Side-chain changes in a minibinder directed at ADP-ribosylation factor-like protein 6

The target was ADP-ribosylation factor-like protein 6 from Crustacea, with the sequence: MGMFDRLAFFLGLKKREASVLVIGLDNSGKSTMLNHFKTEDQKTTDIVPTVGFNVEKFKTKNVGFTAFDMSGQGRYRSLWEHYYHDCQGVIFVVDSSDKLRLVVAKDELDMLLQHAEIRHRRIPILFFANKMDMRDAVSSVKVSAALGLERISDKPWHITASNAITGEGLHEGVEWLTNQIKENFGNNMNR

The starting minibinder had the sequence: GRYLAVIGEVEFLIEPADDDNATVFTFSALGVSGQTVPIDRVDETEERIARQYEEDMRRLRARQ

This is the structural model for those sequences.
């Protein structure tokens, strides 16, 4: 049973699709984590090459995923910001074992939250505090403080620790995100 | 006015956000969450989160 099967079933009943962004800095474990979202039959991925910037897209039933690294140079920011339009959820992956990278991740998160296509939408944001197995990994509570998640007032958010290699923590996070996306479709009648 | 609440295995911290709204922070075995809701909907939000937690845990335990 695929990790997003419950969401996909709900969307099928409503004849709708959902787009989920999967973002984070390079070396956050994002690519390893994406393999857990794919079903065996859905291992085909589309790489959308651009100058100095790659986007990975794949779809499992009614749930589409768009994934890219936010690290690197800001000169490509306008290219990846194109994918902010029409997303129904965001998965933000951070390396919980690298405190210096958390500062950079916070800067990227702040810019995401202020972006015109994101700022005024009630998009659920799921955070994975990844690499929980590493000696220097800090708890999800400490990661939430480092990222300033308590200041996010207009979007629901959830953070959980994860190990993208083993898949630990991923089902817990995905259950929350599924519930939030379903709630948004139900509450707004899809405005 | 911040206060604490507990329903089953779920702990809540409620903090004022502005005159009309409060932030509901949630702590459970599934992690940490936050969302801001109107003050008069805080109680129903806590109850809904607690019910959803029981359903989520049931599904996650059934996978074991």
């Amino acid at each position: 049973m695929g990790m997003f099967d419950r969401l996909a079933f709900f969307l099928g009943l409503k004849k709708r699709e959902a787009s989920v962004l999967v973002i984070g800095l390079d070396n956050s474990g994002k690519s390893t984590m994406l393999n857990h979202f794919k079903t065996e039959d859905q291992k085909t991925t589309d790489i959308v090459p651009t100058v100095g910037f790659n986007v990975e897209k794949f779809k499992t039933k009614n749930v589409g995923f768009t994934a890219f690294d936010m690290s690197g140079q800001g000169r490509y920011r306008s290219l990846w910001e194109h994918y902010y339009h029409d997303c129904q959820g965001v998965i933000f992956v951070v390396d919980s074992s690298d405190k210096l990278r958390l500062v950079v991740a916070k800067d990227e998160l702040d810019m995401l939250l202020q972006h015109a296509e994101i700022r005024h939408r009630r998009i659920p944001i799921l955070f994975f505090a990844n690499k929980m197995d590493m000696r220097d990994a800090v708890s999800s509570v400490k990661v939430s403080a480092a990222l300033g998640l308590e200041r996010i007032s207009d979007k629901p958010w959830h953070i959980t620790a994860s190990n993208a290699i083993t898949g630990e923590g991923l089902h817990e996070g995905v259950e929350w995100l599924t519930n939030q996306i379903k709630e948004n479709f139900g509450n707004n009648m899809n405005r | 006015g911040r206060y604490l609440a507990v329903i089953g295995e779920v702990e809540f911290l409620i903090e004022p956000a502005d005159d009309d709204n409060a932030t509901v922070f949630t702590f459970s075995a599934l992690g940490v969450s936050g969302q801001t809701v109107p003050i008069d909907r805080v109680d129903e939000t806590e109850e809904r989160i607690a019910r959803q937690y029981e359903e989520d845990m049931r599904r996650l335990r059934a996978r074991q």

All structures and binding changes were computed rather than measured, reflecting how a structure prediction model rated each variant's interface.

The first candidate changed Arg59 to Leu in the binder's helix and appeared in the model to impair binding severely relative to the starting design, the initial baseline. Arg59 had formed a salt bridge with target Glu175 while resting against the like-charged target Arg6. Leucine removed both the attraction and the possible repulsion. The variant could not be placed reliably on the target, suggesting that the attraction mattered more.

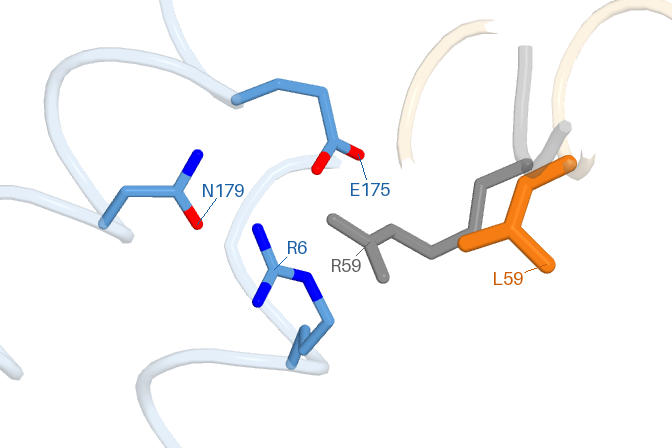
Arg59 to Leu, overlaid on the baseline pose near target Arg6, Glu175 and Asn179, with the old side chain gray, the new one orange and target residues blue. Each close-up shows one of several predicted models, with close polar atoms joined by dashes; some don't hold up in repeat predictions, and the text doesn't count them.

Mutation of Leu60 to Glu, one residue along the helix, ranked far below the baseline in predicted binding. Leucine had nestled against target His171, Glu172 and Glu175. Glutamate gave up that packing and brought a negative charge close to Glu172, probably repelling it. The hydrogen bond from binder Asp56 to target Asn179 also disappeared.

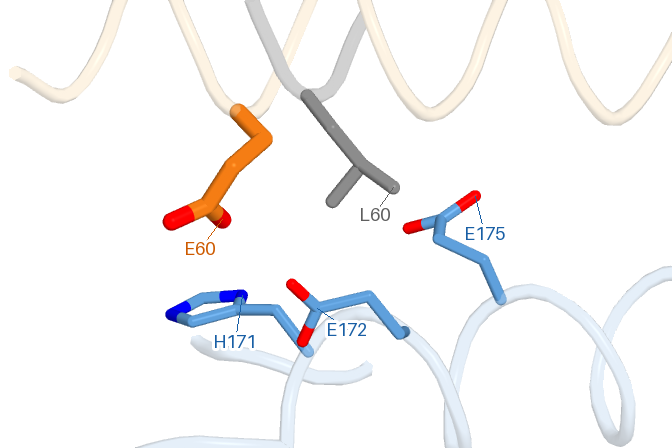
Leu60 to Glu, with target His171, Glu172 and Glu175.

Changing binder Arg59 to Asp greatly weakened predicted binding. No dependable arrangement of the complex emerged. Aspartate might in principle have paired with target Arg6, but it also replaced the salt-bridge partner of target Glu175 with a like charge. As with leucine, losing that bridge was a plausible cause.

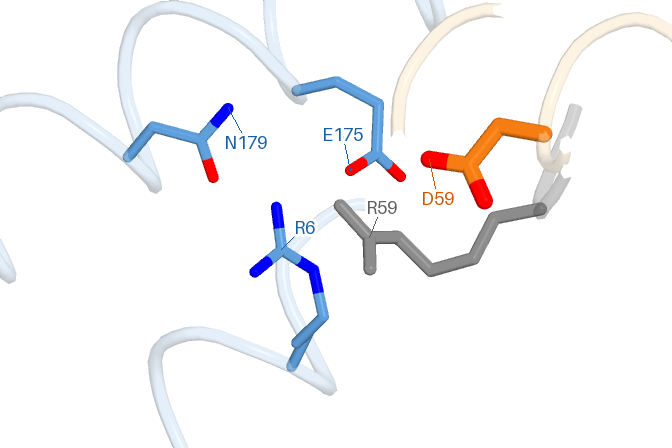
Arg59 to Asp, overlaid on the baseline pose near target Arg6, Glu175 and Asn179.

With Gly31 to Ser, in a binder loop, modelled binding came out much weaker than for the baseline. Glycine had only grazed target His158 and Ile159, yet the serine variant had no well-defined docking position. The loop may have needed a backbone shape that glycine adopts easily, or lacked room for a side chain.

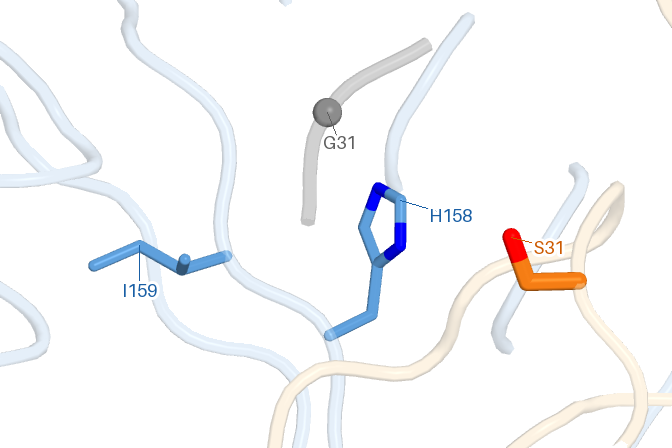
Gly31 to Ser, overlaid on the baseline pose near target His158 and Ile159.

The predicted affinity conferred by Leu30 to Phe, in the same loop, exceeded that of the baseline, and the mutation was carried forward. Both residues made backbone hydrogen bonds to target His158 and Thr160 and lay against target Glu172. Packing was lost between binder Thr36 and target Ser153, and between binder Leu60 and target Glu175. The broader ring may have covered the surface better, but the contacts did not explain the gain.

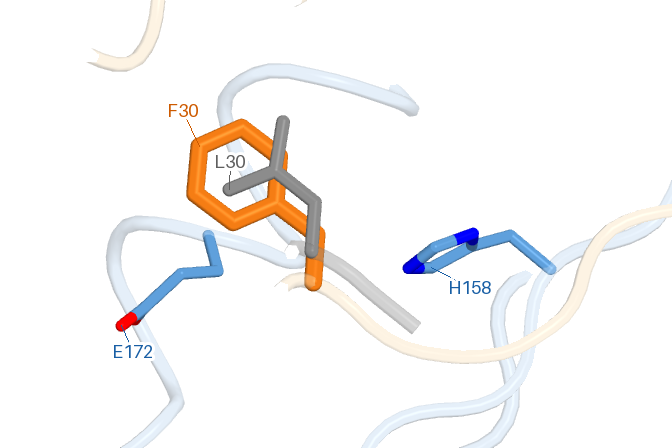
Leu30 to Phe, with target His158 and Glu172.

The next candidate changed the new Phe30 to Asp and appeared to impair modelled binding severely. The binder could no longer be positioned with confidence. A short acidic side chain in place of the ring would have faced target Glu172, and repulsion there may have unsettled the loop's backbone hydrogen bonds.

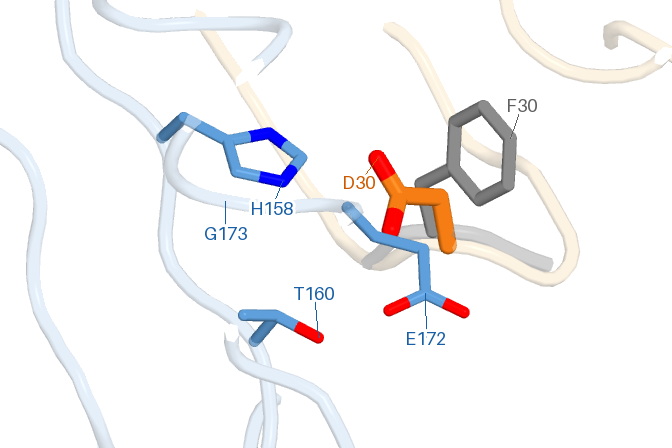
Phe30 to Asp, with target His158, Thr160, Glu172 and Gly173.

The prediction for binder Gly31 to Leu placed it far below the baseline. Glycine's light touch on target His158 and Ile159 gave way to an uncertain complex. Since small, polar serine and bulky, nonpolar leucine fared alike, the difficulty probably lay in having a side chain here at all.

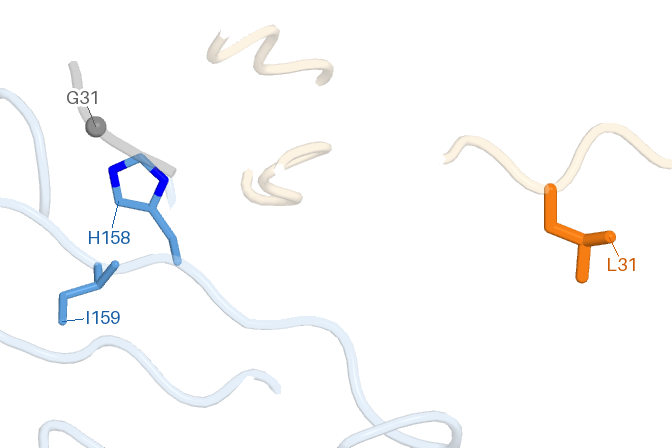
Gly31 to Leu, overlaid on the baseline pose near target His158 and Ile159.

Mutating Gly34 to Thr, in the binder's fourth strand, sharply weakened computed binding. Glycine had paired backbone to backbone with target Trp157, whereas the variant yielded no trustworthy placement. Threonine can make the same hydrogen bond, so its branched side chain more likely interfered by keeping the strands apart.

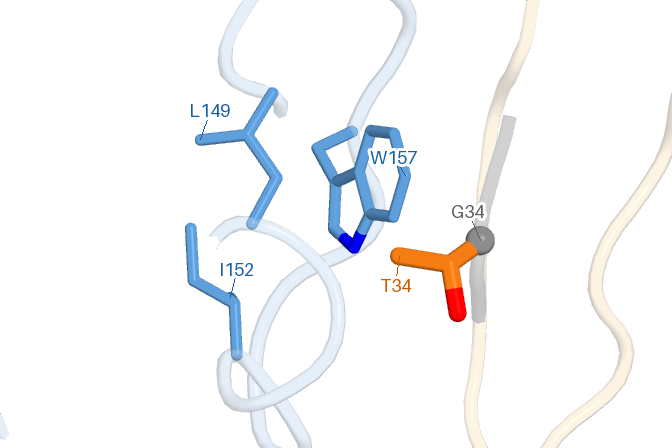
Gly34 to Thr, overlaid on the baseline pose near target Leu149, Ile152 and Trp157.

With Thr23 to Arg, in the binder's third strand, predicted binding came out stronger, and this candidate became the baseline. Threonine had made no consistent contact with the target. The longer arginine donated a hydrogen bond to the backbone of target Glu150 and rested on target Ser153. Its reach probably helped by extending the interface.

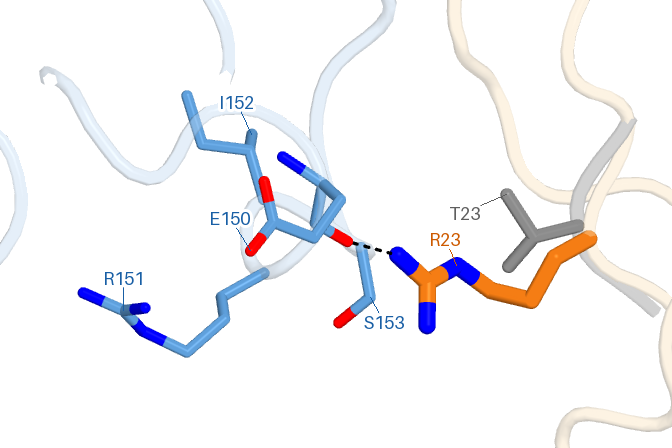
Thr23 to Arg, with target Glu150, Arg151, Ile152 and Ser153.

The computed affinity with binder Leu60 to Arg surpassed that of the baseline, so Arg60 was kept alongside Phe30 and Arg23. Leucine had by then touched only Glu172 on the target, and arginine turned that contact into a salt bridge, although binder Val32 lost its packing against target Ile159. The opposite results for glutamate and arginine suggested that this position responded to charge.

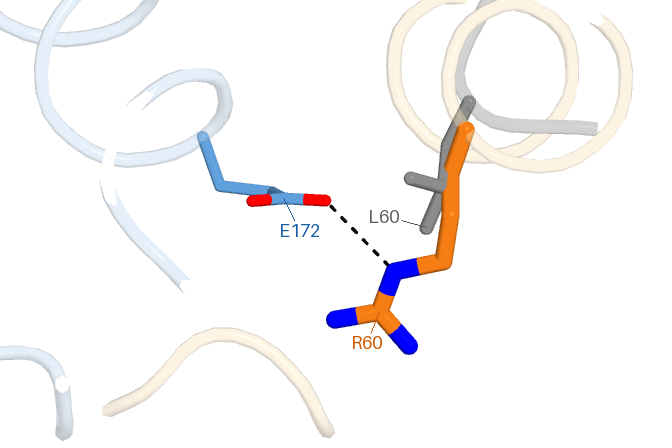
Leu60 to Arg, with target Glu172.

Binder Gly34 to Ile was modelled next and appeared to impair binding greatly. The prediction was too uncertain to show whether the backbone bond to target Trp157 survived. Isoleucine, like threonine, branches close to the backbone, and their shared outcome pointed to crowding more than polarity.

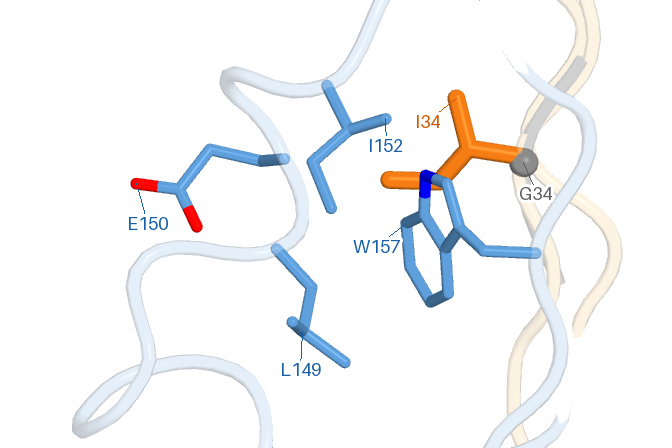
Gly34 to Ile, overlaid on the baseline pose near target Leu149, Glu150, Ile152 and Trp157.

Mutation of Ile14 to Val, in the binder's second strand, ranked about level with the baseline in predicted binding and was not retained. Neither residue engaged the target consistently, so slightly shortening the side chain presumably mattered little to the interface.

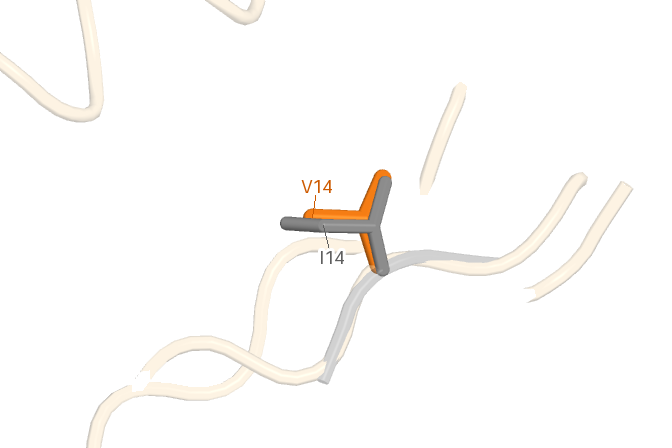
Ile14 to Val, with no target residue near enough to be drawn.

Changing binder Phe30 to Lys weakened predicted binding. Lysine kept the backbone hydrogen bonds to target His158 and Thr160 and still lay against target Glu172, but binder Arg63 lost its salt bridge to that glutamate. Another positive charge may have disturbed the nearby arginines, and a flexible chain may have fitted less well than the ring.

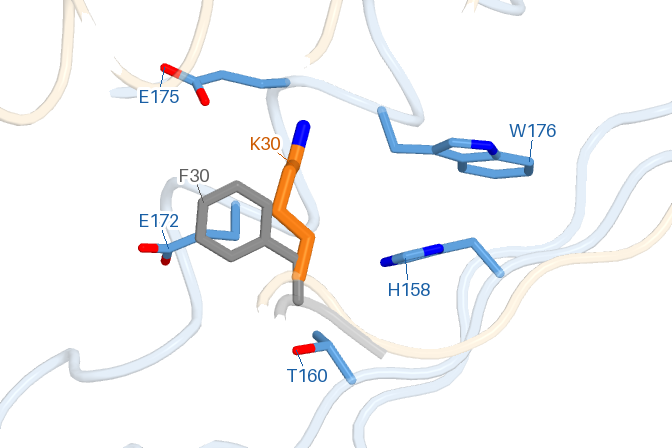
Phe30 to Lys, with target His158, Thr160, Glu172, Glu175 and Trp176.

With Asp56 to Ser, in the binder's helix, modelled binding came out stronger than for the baseline, and the mutation was adopted. Aspartate had pressed against target Glu175, holding like charges together. The small, neutral serine formed a hydrogen bond with that glutamate instead, probably exchanging repulsion for attraction.

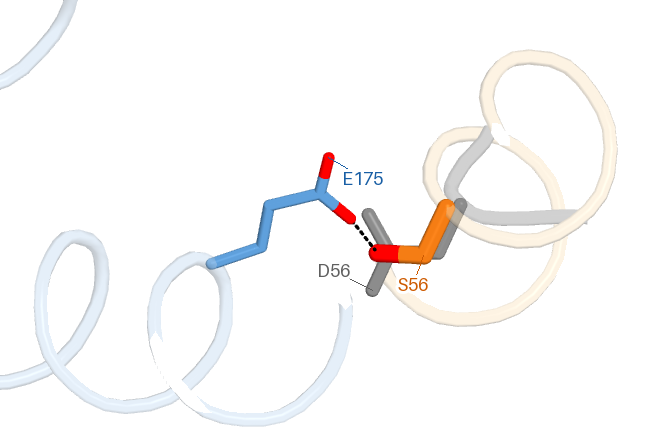
Asp56 to Ser, with target Glu175.

The expected affinity with Arg63 to Tyr, near the end of the binder's helix, trailed that of the baseline. Arginine had leaned on target His171 and formed salt bridges with target Glu172 and Glu175. Tyrosine touched only target Met1, apparently a poor substitute for charge pairing with the acidic helix.

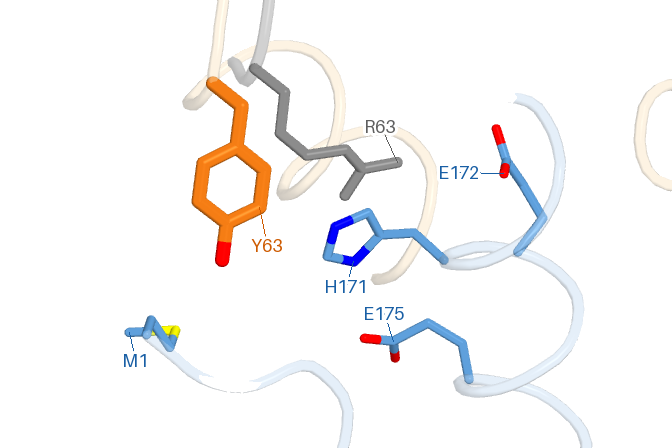
Arg63 to Tyr, with target Met1, His171, Glu172 and Glu175.

A candidate changing Ser33 to Ile, in the binder's fourth strand, appeared in the model to impair binding. Isoleucine preserved serine's contact with target His158 and also reached target Trp176, while binder Val32 regained its packing against target Ile159. However, binder Phe30 lost its backbone hydrogen bond to His158. The added bulk may have shifted the loop, costing more than the new packing returned.

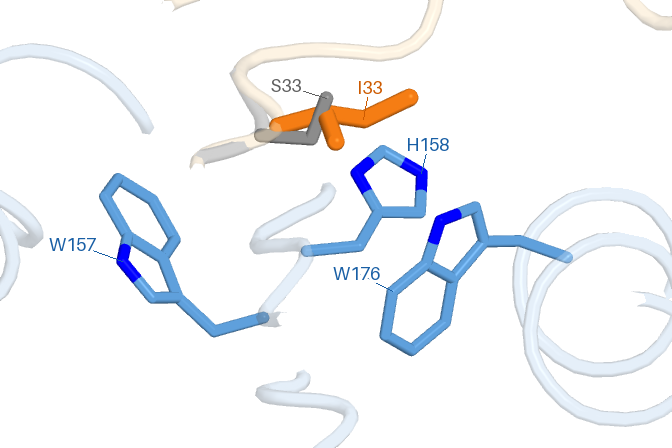
Ser33 to Ile, with target Trp157, His158 and Trp176.

The best design combined Thr23 to Arg, Leu30 to Phe, Asp56 to Ser and Leu60 to Arg. It ranked far above the start in predicted binding, and its interface was modelled with confidence.

Its sequence was: GRYLAVIGEVEFLIEPADDDNARVFTFSAFGVSGQTVPIDRVDETEERIARQYEESMRRRRARQ

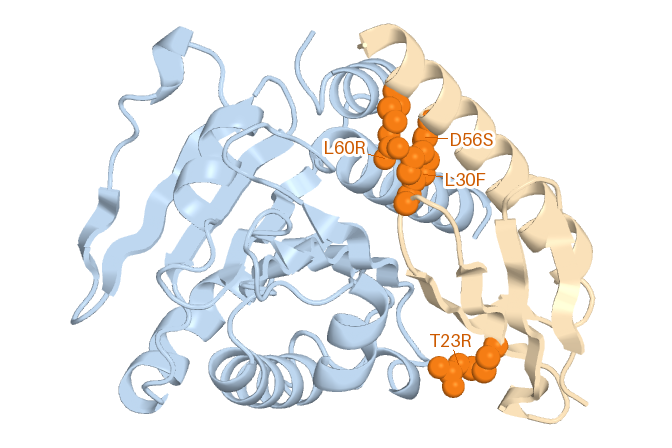
The whole final complex, with the target pale blue, the binder pale orange and the side chains that differ from the start shown as orange spheres.

The predictions favored a binder that lay closely along the target strand from Trp157 to Thr160. Binder Phe30, Val32 and Gly34 supplied the backbone hydrogen bonds, with binder Phe25 and Val32 packed against target Trp157. Within this binder segment, an aromatic ring was preferred at position 30, glycine at 31 and 34, and small serine over isoleucine at 33. Nearby, a long hydrogen-bond donor at binder position 23 reached the backbone of target Glu150 and Ile152.

Opposite the target helix bearing Glu172 and Glu175, the predictions favored arginine at binder positions 60 and 63 and a small, neutral hydrogen-bond donor at 56, while binder Arg48 paired with target Glu183 farther along. Arginine was also preferred at binder position 59, although it was tested only in the starting design and its salt bridge was absent from the final complex. The features to avoid in the binder were acidic residues facing the target's Glu172 and Glu175, removal of Arg59 or Arg63, either charge at position 30, and added bulk at positions 31, 33 and 34.